# Side-chain substitutions in a nanobody against a DUF2867 protein

## The starting design

The starting design is a 123-residue nanobody (VHH) modelled against a DUF2867 domain-containing protein from Betaproteobacteria. All structures and binding effects described here are computed predictions, and none has been measured.

Target sequence: MLVERTVFLSCSPQKCFAEVQTPRLLLHIARPLVRFAPIEPKVLPERWEQKEYLVSVRIFGLLPMGRQWVNISGRDRSNEFGRFYVELRDNGRGTLMSKRDHLITIQASGQGCSYSDRVEVRAGLLTPLVWAFAWFFYRHRQRRWEHLVANGFAYGQP

Starting nanobody: EVQLVESGGGLVQAGGSLRLFCAASGFFVGVYNISWLRQAPGKRREWVALIRTQSTTKYADSVKDRFTISRDNAKNTVSLQMNSLKPEDTAIYFCARGKFSSYAESEEDAEYWGQGTQVTVSS

Folding the sequences together gives this model.
Amino acid sequence: MLVERTVFLSCSPQKCFAEVQTPRLLLHIARPLVRFAPIEPKVLPERWEQKEYLVSVRIFGLLPMGRQWVNISGRDRSNEFGRFYVELRDNGRGTLMSKRDHLITIQASGQGCSYSDRVEVRAGLLTPLVWAFAWFFYRHRQRRWEHLVANGFAYGQP
Amino acid sequence: EVQLVESGGGLVQAGGSLRLFCAASGFFVGVYNISWLRQAPGKRREWVALIRTQSTTKYADSVKDRFTISRDNAKNTVSLQMNSLKPEDTAIYFCARGKFSSYAESEEDAEYWGQGTQVTVSS
């Protein structure tokens, strides 16, 4: 099942692309709905590396929802579109999902950038429930993104 | 085709200044981390400066506070302003592009670089 949402961010596409490459951004935009904690490696890097990351997942910081693998890759499509246009893909899996295929698209748009989340989820018989949660979660992430941009990337603020 | 063309090198006296330019084609400089490297005669190529996609910069200790890297996304160029030049700065200077990656600067190995431009600092 598919979740897809696009938001305009009033920051440069270069800034958006650099921030999305950090675990700090993931943790910030997931709060308070979802909390991730590192399992393997035990400390997340300042920026993602080309390897799989195992994290624990908790809803509202209270309900444990198991573990999730994060596997990030990217593609530059700027020449194809004649403007800044990059894709980041997180093709992971977890306790509840046999597949979570997450495509982020960042492109130049007006005085800022267009940020898009496209997520395909599979969880067997639980797929509709996981999809409904994902629908809310990715909307929450994008609202958190907008707030972060508006406050000048002040990660220390709730 | 990805190309990097360095220019602005030359002969300058110690204490002088020089500005190097790197013209990129076949890619957008704002999508990649771009660096300057240099190679002195008989020495290994060494890293000098880096500008990231978010415009943050990093410098080797030997050039810190003397060199400034900058990027012009509209002209698709990167430049290196070199002030207070010393004879030790004499080298061929290369502009380099790293891999497209969701990674930090943990891999600074150049995937593409140009032919270089000679900088000679006389005492």

Residues are numbered sequentially along each chain, without an antibody numbering scheme.

All three binding loops reach the target. In CDR1, the backbone of G26 hydrogen-bonds to target N79, F28 lies against target S78 and R83, and V31 rests on target D76, F84 and V86. Binder Y32 both packs against target D76 and hydrogen-bonds to it. CDR2 meets a target helix, with T53 on target F17 and Q54 on target K15 and A18. In CDR3, F100 covers target F17 and the strand residues G74, R75, D76 and V86, while Y103 touches target E49 and Q50.

Each step makes one substitution in the incumbent, the best design so far, and is judged against it.

## Step 1: G30M

Binder G30, in CDR1, only grazes target Q14 and F84. With G30M, the modelled complex seems more loosely bound, and the starting design remains the incumbent.

The variant cannot be placed reliably, so its contacts are unknown. The loop may need glycine's backbone freedom, or it may lack room for a long side chain.

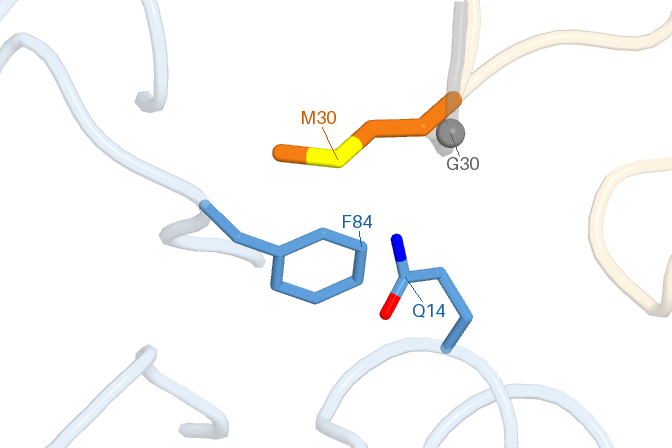
G30M beside target Q14 and F84, with the old side chain in gray, the new one in orange and target residues in blue. These views use one predicted model apiece and draw its polar contacts as dashes; the text counts only contacts that most of the models share.

## Step 2: Q54D

Binder Q54, in CDR2, rests against K15 and A18 of the target. The predicted effect of Q54D on affinity is beneficial, and the variant becomes the incumbent.

D54 keeps only the contact with target A18, so added packing does not explain the gain. A short, negatively charged side chain may suit the neighbourhood of target K15 and R47, although no salt bridge appears at this step.

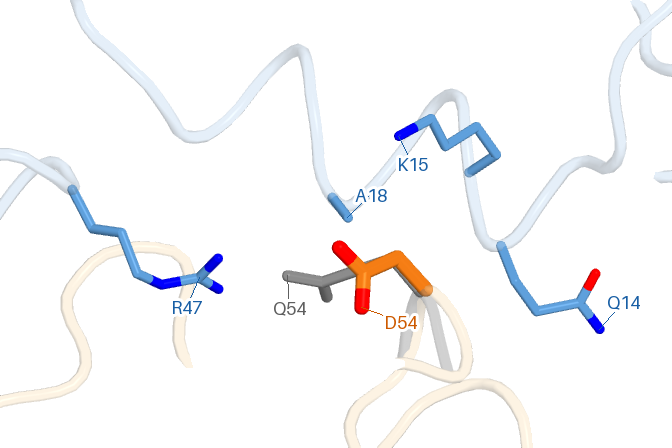
Q54D with target Q14, K15, A18 and R47.

## Step 3: F28S

In the incumbent, the CDR1 residue F28 lies across target S78, G82 and R83. F28S is predicted to weaken binding greatly, so F28 stays.

No dependable binding geometry emerges for the variant. A small, polar serine probably cannot replace the broad surface that the ring lays against this helix and loop.

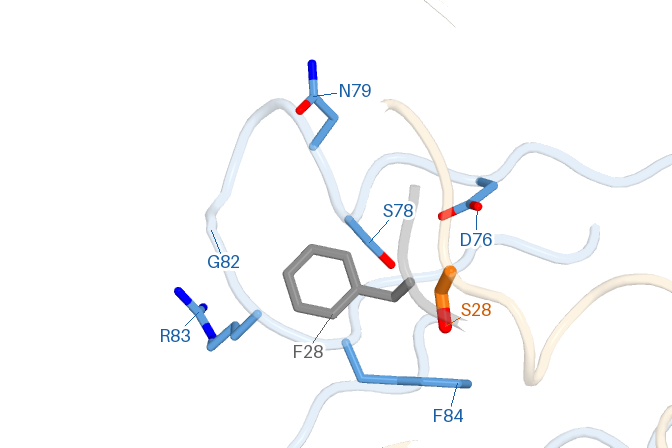
F28S among target D76, S78, N79, G82, R83 and F84.

## Step 4: S101L

Binder S101, in CDR3, makes only glancing contact with target Q21. The computed affinity of the S101L variant comes out ahead of the incumbent's, and L101 is carried forward with D54.

Leucine reaches target F17, Q21, Q50, S73 and L88, and the backbone of binder F100 gains a hydrogen bond to target Q50. The likely benefit is that leucine covers the nonpolar side chains of target F17 and L88, which serine does not reach.

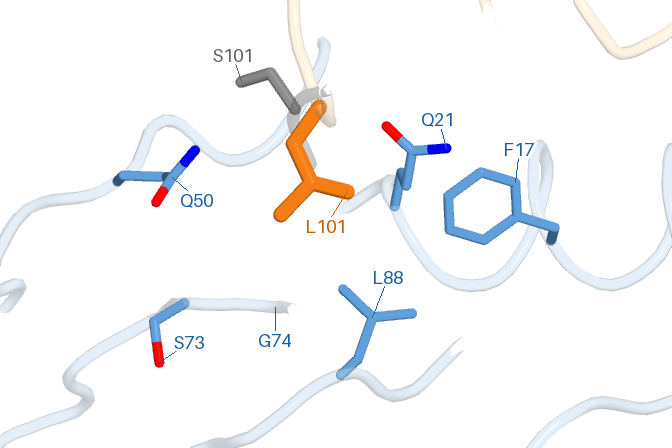
S101L with target F17, Q21, Q50, S73, G74 and L88.

## Step 5: V31Y

Binder V31, in CDR1, sits on target D76, F84 and V86. With V31Y, the predicted complex seems far more loosely bound, and the incumbent keeps valine.

The variant's placement is too uncertain to give contacts. One plausible reading is that tyrosine is too large for the space that valine occupies.

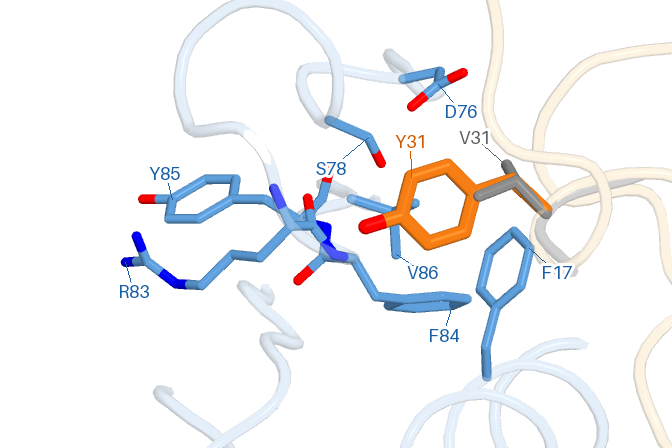
V31Y, with the variant laid onto the earlier design's pose, near target residues including D76, F84 and V86.

## Step 6: V31F

The same valine, against target D76, F84 and V86, now becomes phenylalanine. The expected effect on affinity is strongly detrimental, and V31 is retained.

Again there is no trustworthy pose. Phenylalanine lacks tyrosine's hydroxyl yet also fares badly, which points to the bulk of the ring as the shared problem.

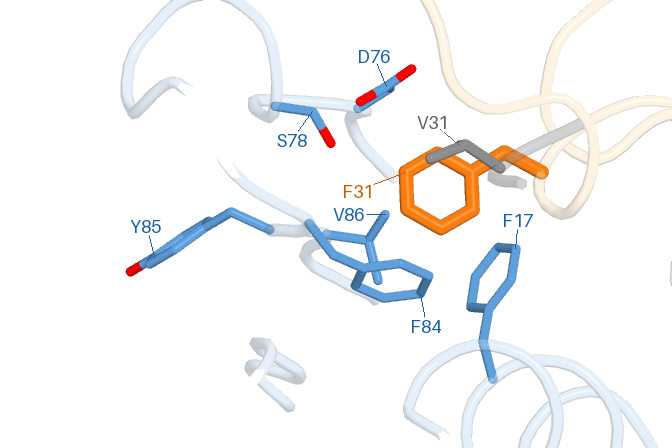
V31F with target F17, D76, S78, F84, Y85 and V86.

## Step 7: F27R

Binder F27, in CDR1, only brushes target N79. F27R is predicted to weaken binding by a large margin, and the incumbent stands.

R27 makes faint contact with target N79 and G82, so direct contacts do not account for the loss. The phenylalanine may support the shape of CDR1, or a positive charge may be unwelcome near target R83.

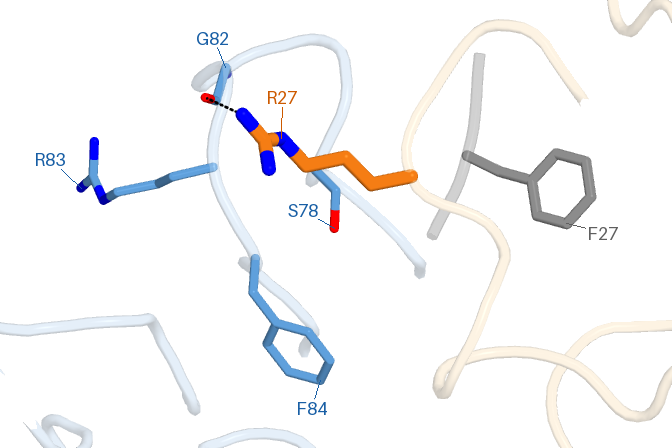
F27R, with the old binder laid onto the new pose, near target S78, G82, R83 and F84.

## Step 8: G26A

Binder G26, in CDR1, hydrogen-bonds through its backbone to target N79. Set against the incumbent, the predicted affinity of the G26A variant comes out about even, and the substitution is not kept.

A26 only skims target N79, while binder D54 gains contact with target R47. These changes may offset each other, or the hydrogen bond may contribute little.

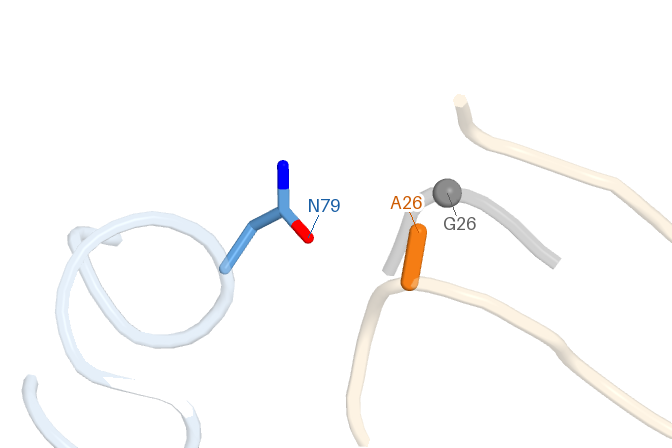
G26A beside target N79.

## Step 9: T53Y

In the incumbent, the CDR2 residue T53 lies just within reach of target Q14 and A18. With T53Y, the modelled complex seems more tightly bound. The new incumbent carries Y53, D54 and L101.

Y53 packs against target F17 and A18 and hydrogen-bonds to target Q21 and R47. Tyrosine appears to suit this mixed surface, offering a ring to the nonpolar side chains and a hydroxyl to the polar ones. The gain comes even though binder F100 loses its backbone hydrogen bond to target Q50.

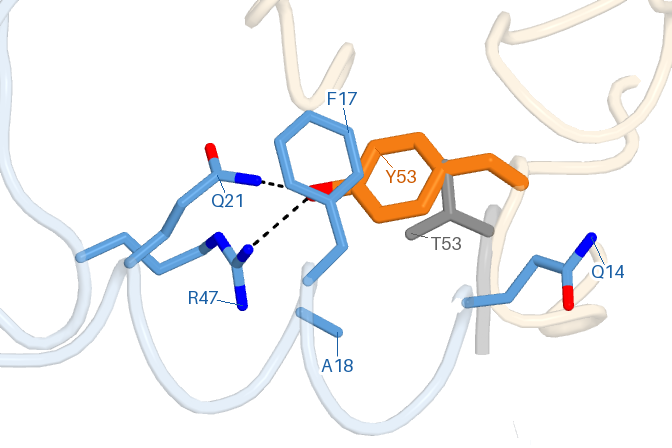
T53Y with target Q14, F17, A18, Q21 and R47.

## Step 10: Y103A

Binder Y103, in CDR3, now leans on target R47. The computed effect of Y103A on affinity is detrimental, so tyrosine stays.

A103 has no persistent contact with the target. An aromatic ring can lie along an arginine side chain, and alanine's methyl group is presumably too short to replace that packing.

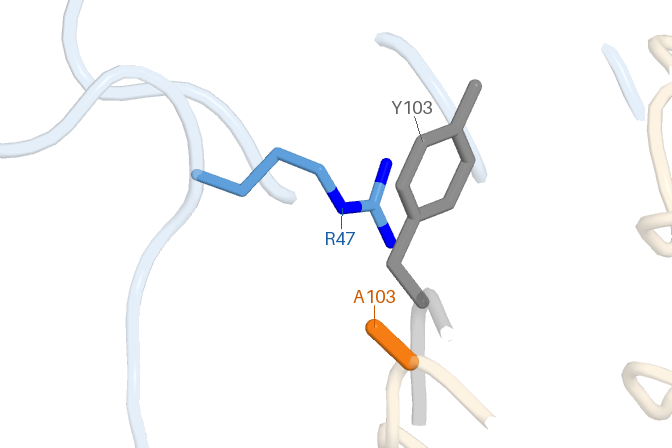
Y103A beside target R47.

## Step 11: F28S

F28S is now made in an incumbent that includes Y53 and L101, where binder F28 still covers target S78, G82 and R83. The substitution is predicted to weaken binding severely and is set aside.

S28 only grazes target Q14 and F84. Elsewhere, binder V31 gains packing with target F17, and binder D54 forms a salt bridge with target R47. Binder Y53 gains packing with target Q21 but loses its hydrogen bond to target R47. Neither these shifts nor the retained substitutions appear to make up for the missing ring.

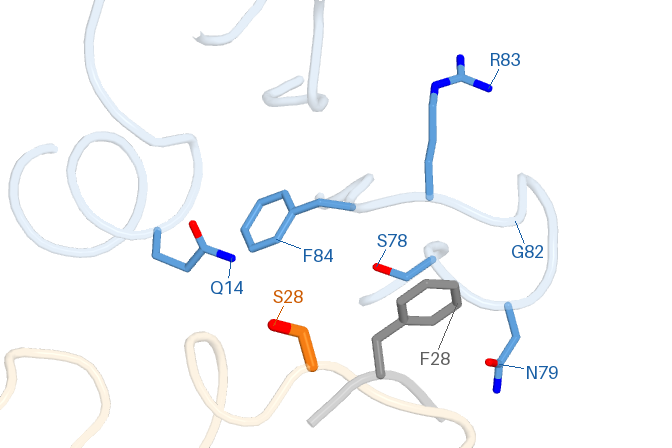
F28S with target Q14, S78, N79, G82, R83 and F84.

## Step 12: S55G

Binder S55, in CDR2, has no lasting contact with the target. The expected affinity of the S55G variant comes out roughly level with the incumbent's, and S55 remains.

G55 does not engage the target either. The side chain here probably adds little to the interface.

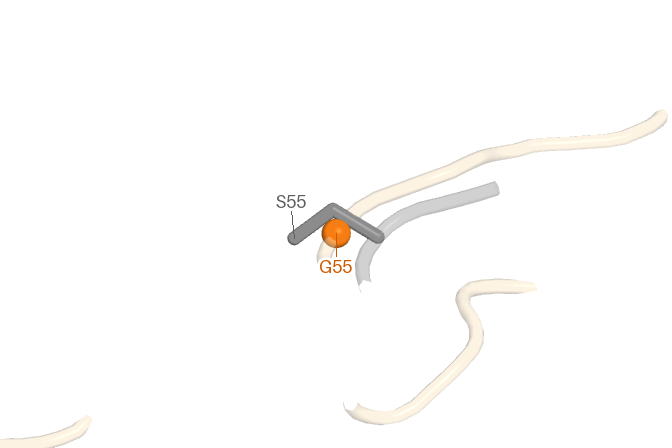
S55G, with no target residue close enough to be drawn.

## Step 13: F100L

Binder F100, in CDR3, spans target F17, G74, R75, D76 and V86. With F100L, the computed complex seems more loosely bound, and the incumbent is unchanged.

L100 keeps the other contacts but no longer reaches target V86. Both side chains are hydrophobic, so the ring's length and flat face are the likely advantage on these strands.

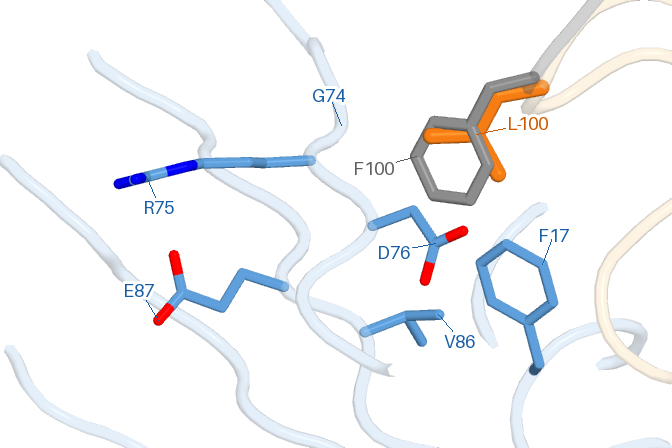
F100L with target F17, G74, R75, D76, V86 and E87.

## Step 14: F28T

Threonine replaces binder F28, whose ring rests on target S78, G82 and R83. The predicted effect on affinity is strongly detrimental, and F28 is kept.

T28 makes only light contact with target S78 and F84. As in step 11, target R47 gains a salt bridge with binder D54 and loses its hydrogen bond to binder Y53. Threonine's extra methyl group, relative to serine, seems to be no substitute for a large nonpolar ring.

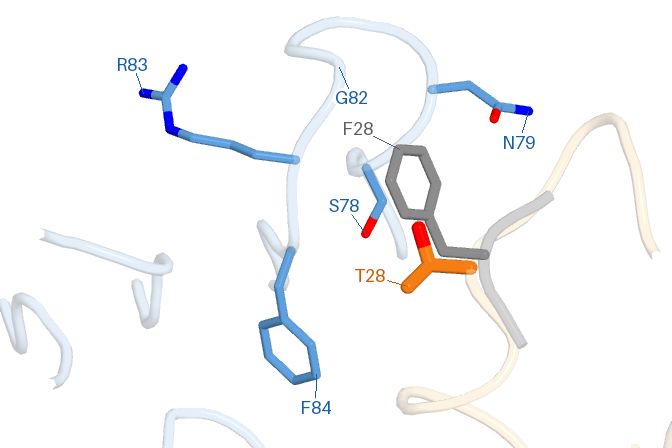
F28T with target S78, N79, G82, R83 and F84.

## Step 15: Y103D

Aspartate replaces binder Y103, which lies against target R47. Y103D is predicted to weaken binding greatly, and the incumbent holds.

Despite its opposite charge, D103 forms no salt bridge with target R47, nor any other stable contact with the target. Binder L101 also loses contact with target S73. The loss is larger than with alanine, perhaps because aspartate both removes the ring and disturbs the seating of CDR3.

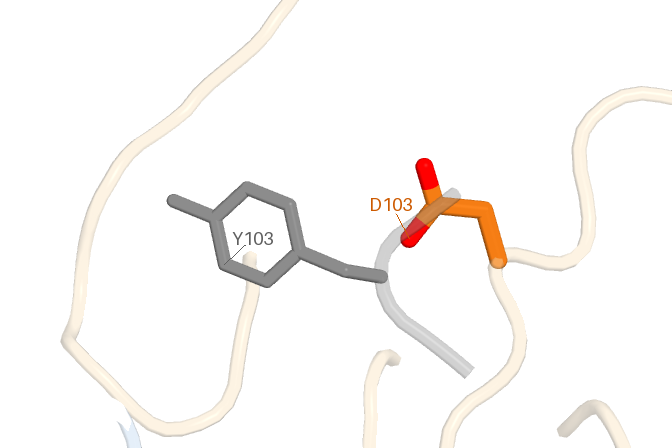
Y103D, with the old binder laid onto the new pose and no target residue close enough to be drawn.

## The final design: T53Y, Q54D and S101L

The best design in the series is the incumbent from step 9. It is predicted to bind far better than the starting design, and its interface is modelled with confidence.

Final nanobody: EVQLVESGGGLVQAGGSLRLFCAASGFFVGVYNISWLRQAPGKRREWVALIRYDSTTKYADSVKDRFTISRDNAKNTVSLQMNSLKPEDTAIYFCARGKFLSYAESEEDAEYWGQGTQVTVSS

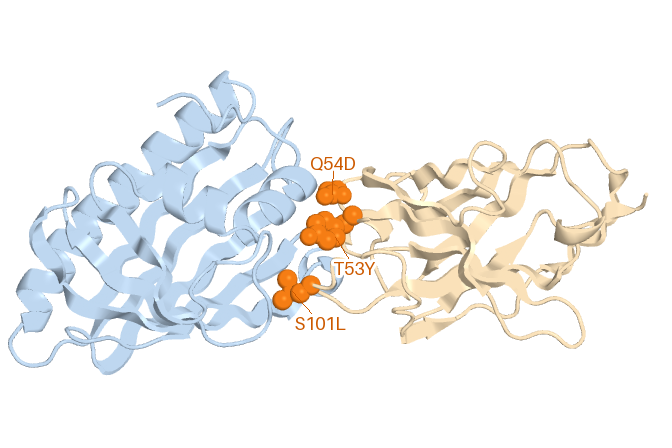
The whole final complex, with the target in pale blue, the binder in pale orange and the side chains that differ from the start as orange spheres.

## What this target wants from a binder

The predictions favor hydrophobic packing around target F17, supplied by binder Y53, F100 and L101. Tyrosine at 53 also hydrogen-bonds to target Q21 and R47, phenylalanine at 100 extends across the strands to target V86, and leucine at 101 reaches target L88. Nearby, aspartate is preferred to glutamine at binder position 54, and tyrosine at 103 provides a ring against target R47.

In CDR1, the predictions favor phenylalanine at 28 against target S78, G82 and R83, and a compact valine at 31 against target D76 and F84. Binder F27 is worth keeping despite its slight contact. Binder Y32 retains its hydrogen bond to target D76, though no substitution tests its importance.

The changes to avoid in the binder, by these predictions, are small polar residues at 28, aromatic rings at 31, methionine at 30, arginine at 27, and loss of the ring at 100 or 103. G26A and S55G appear tolerated but bring no expected gain.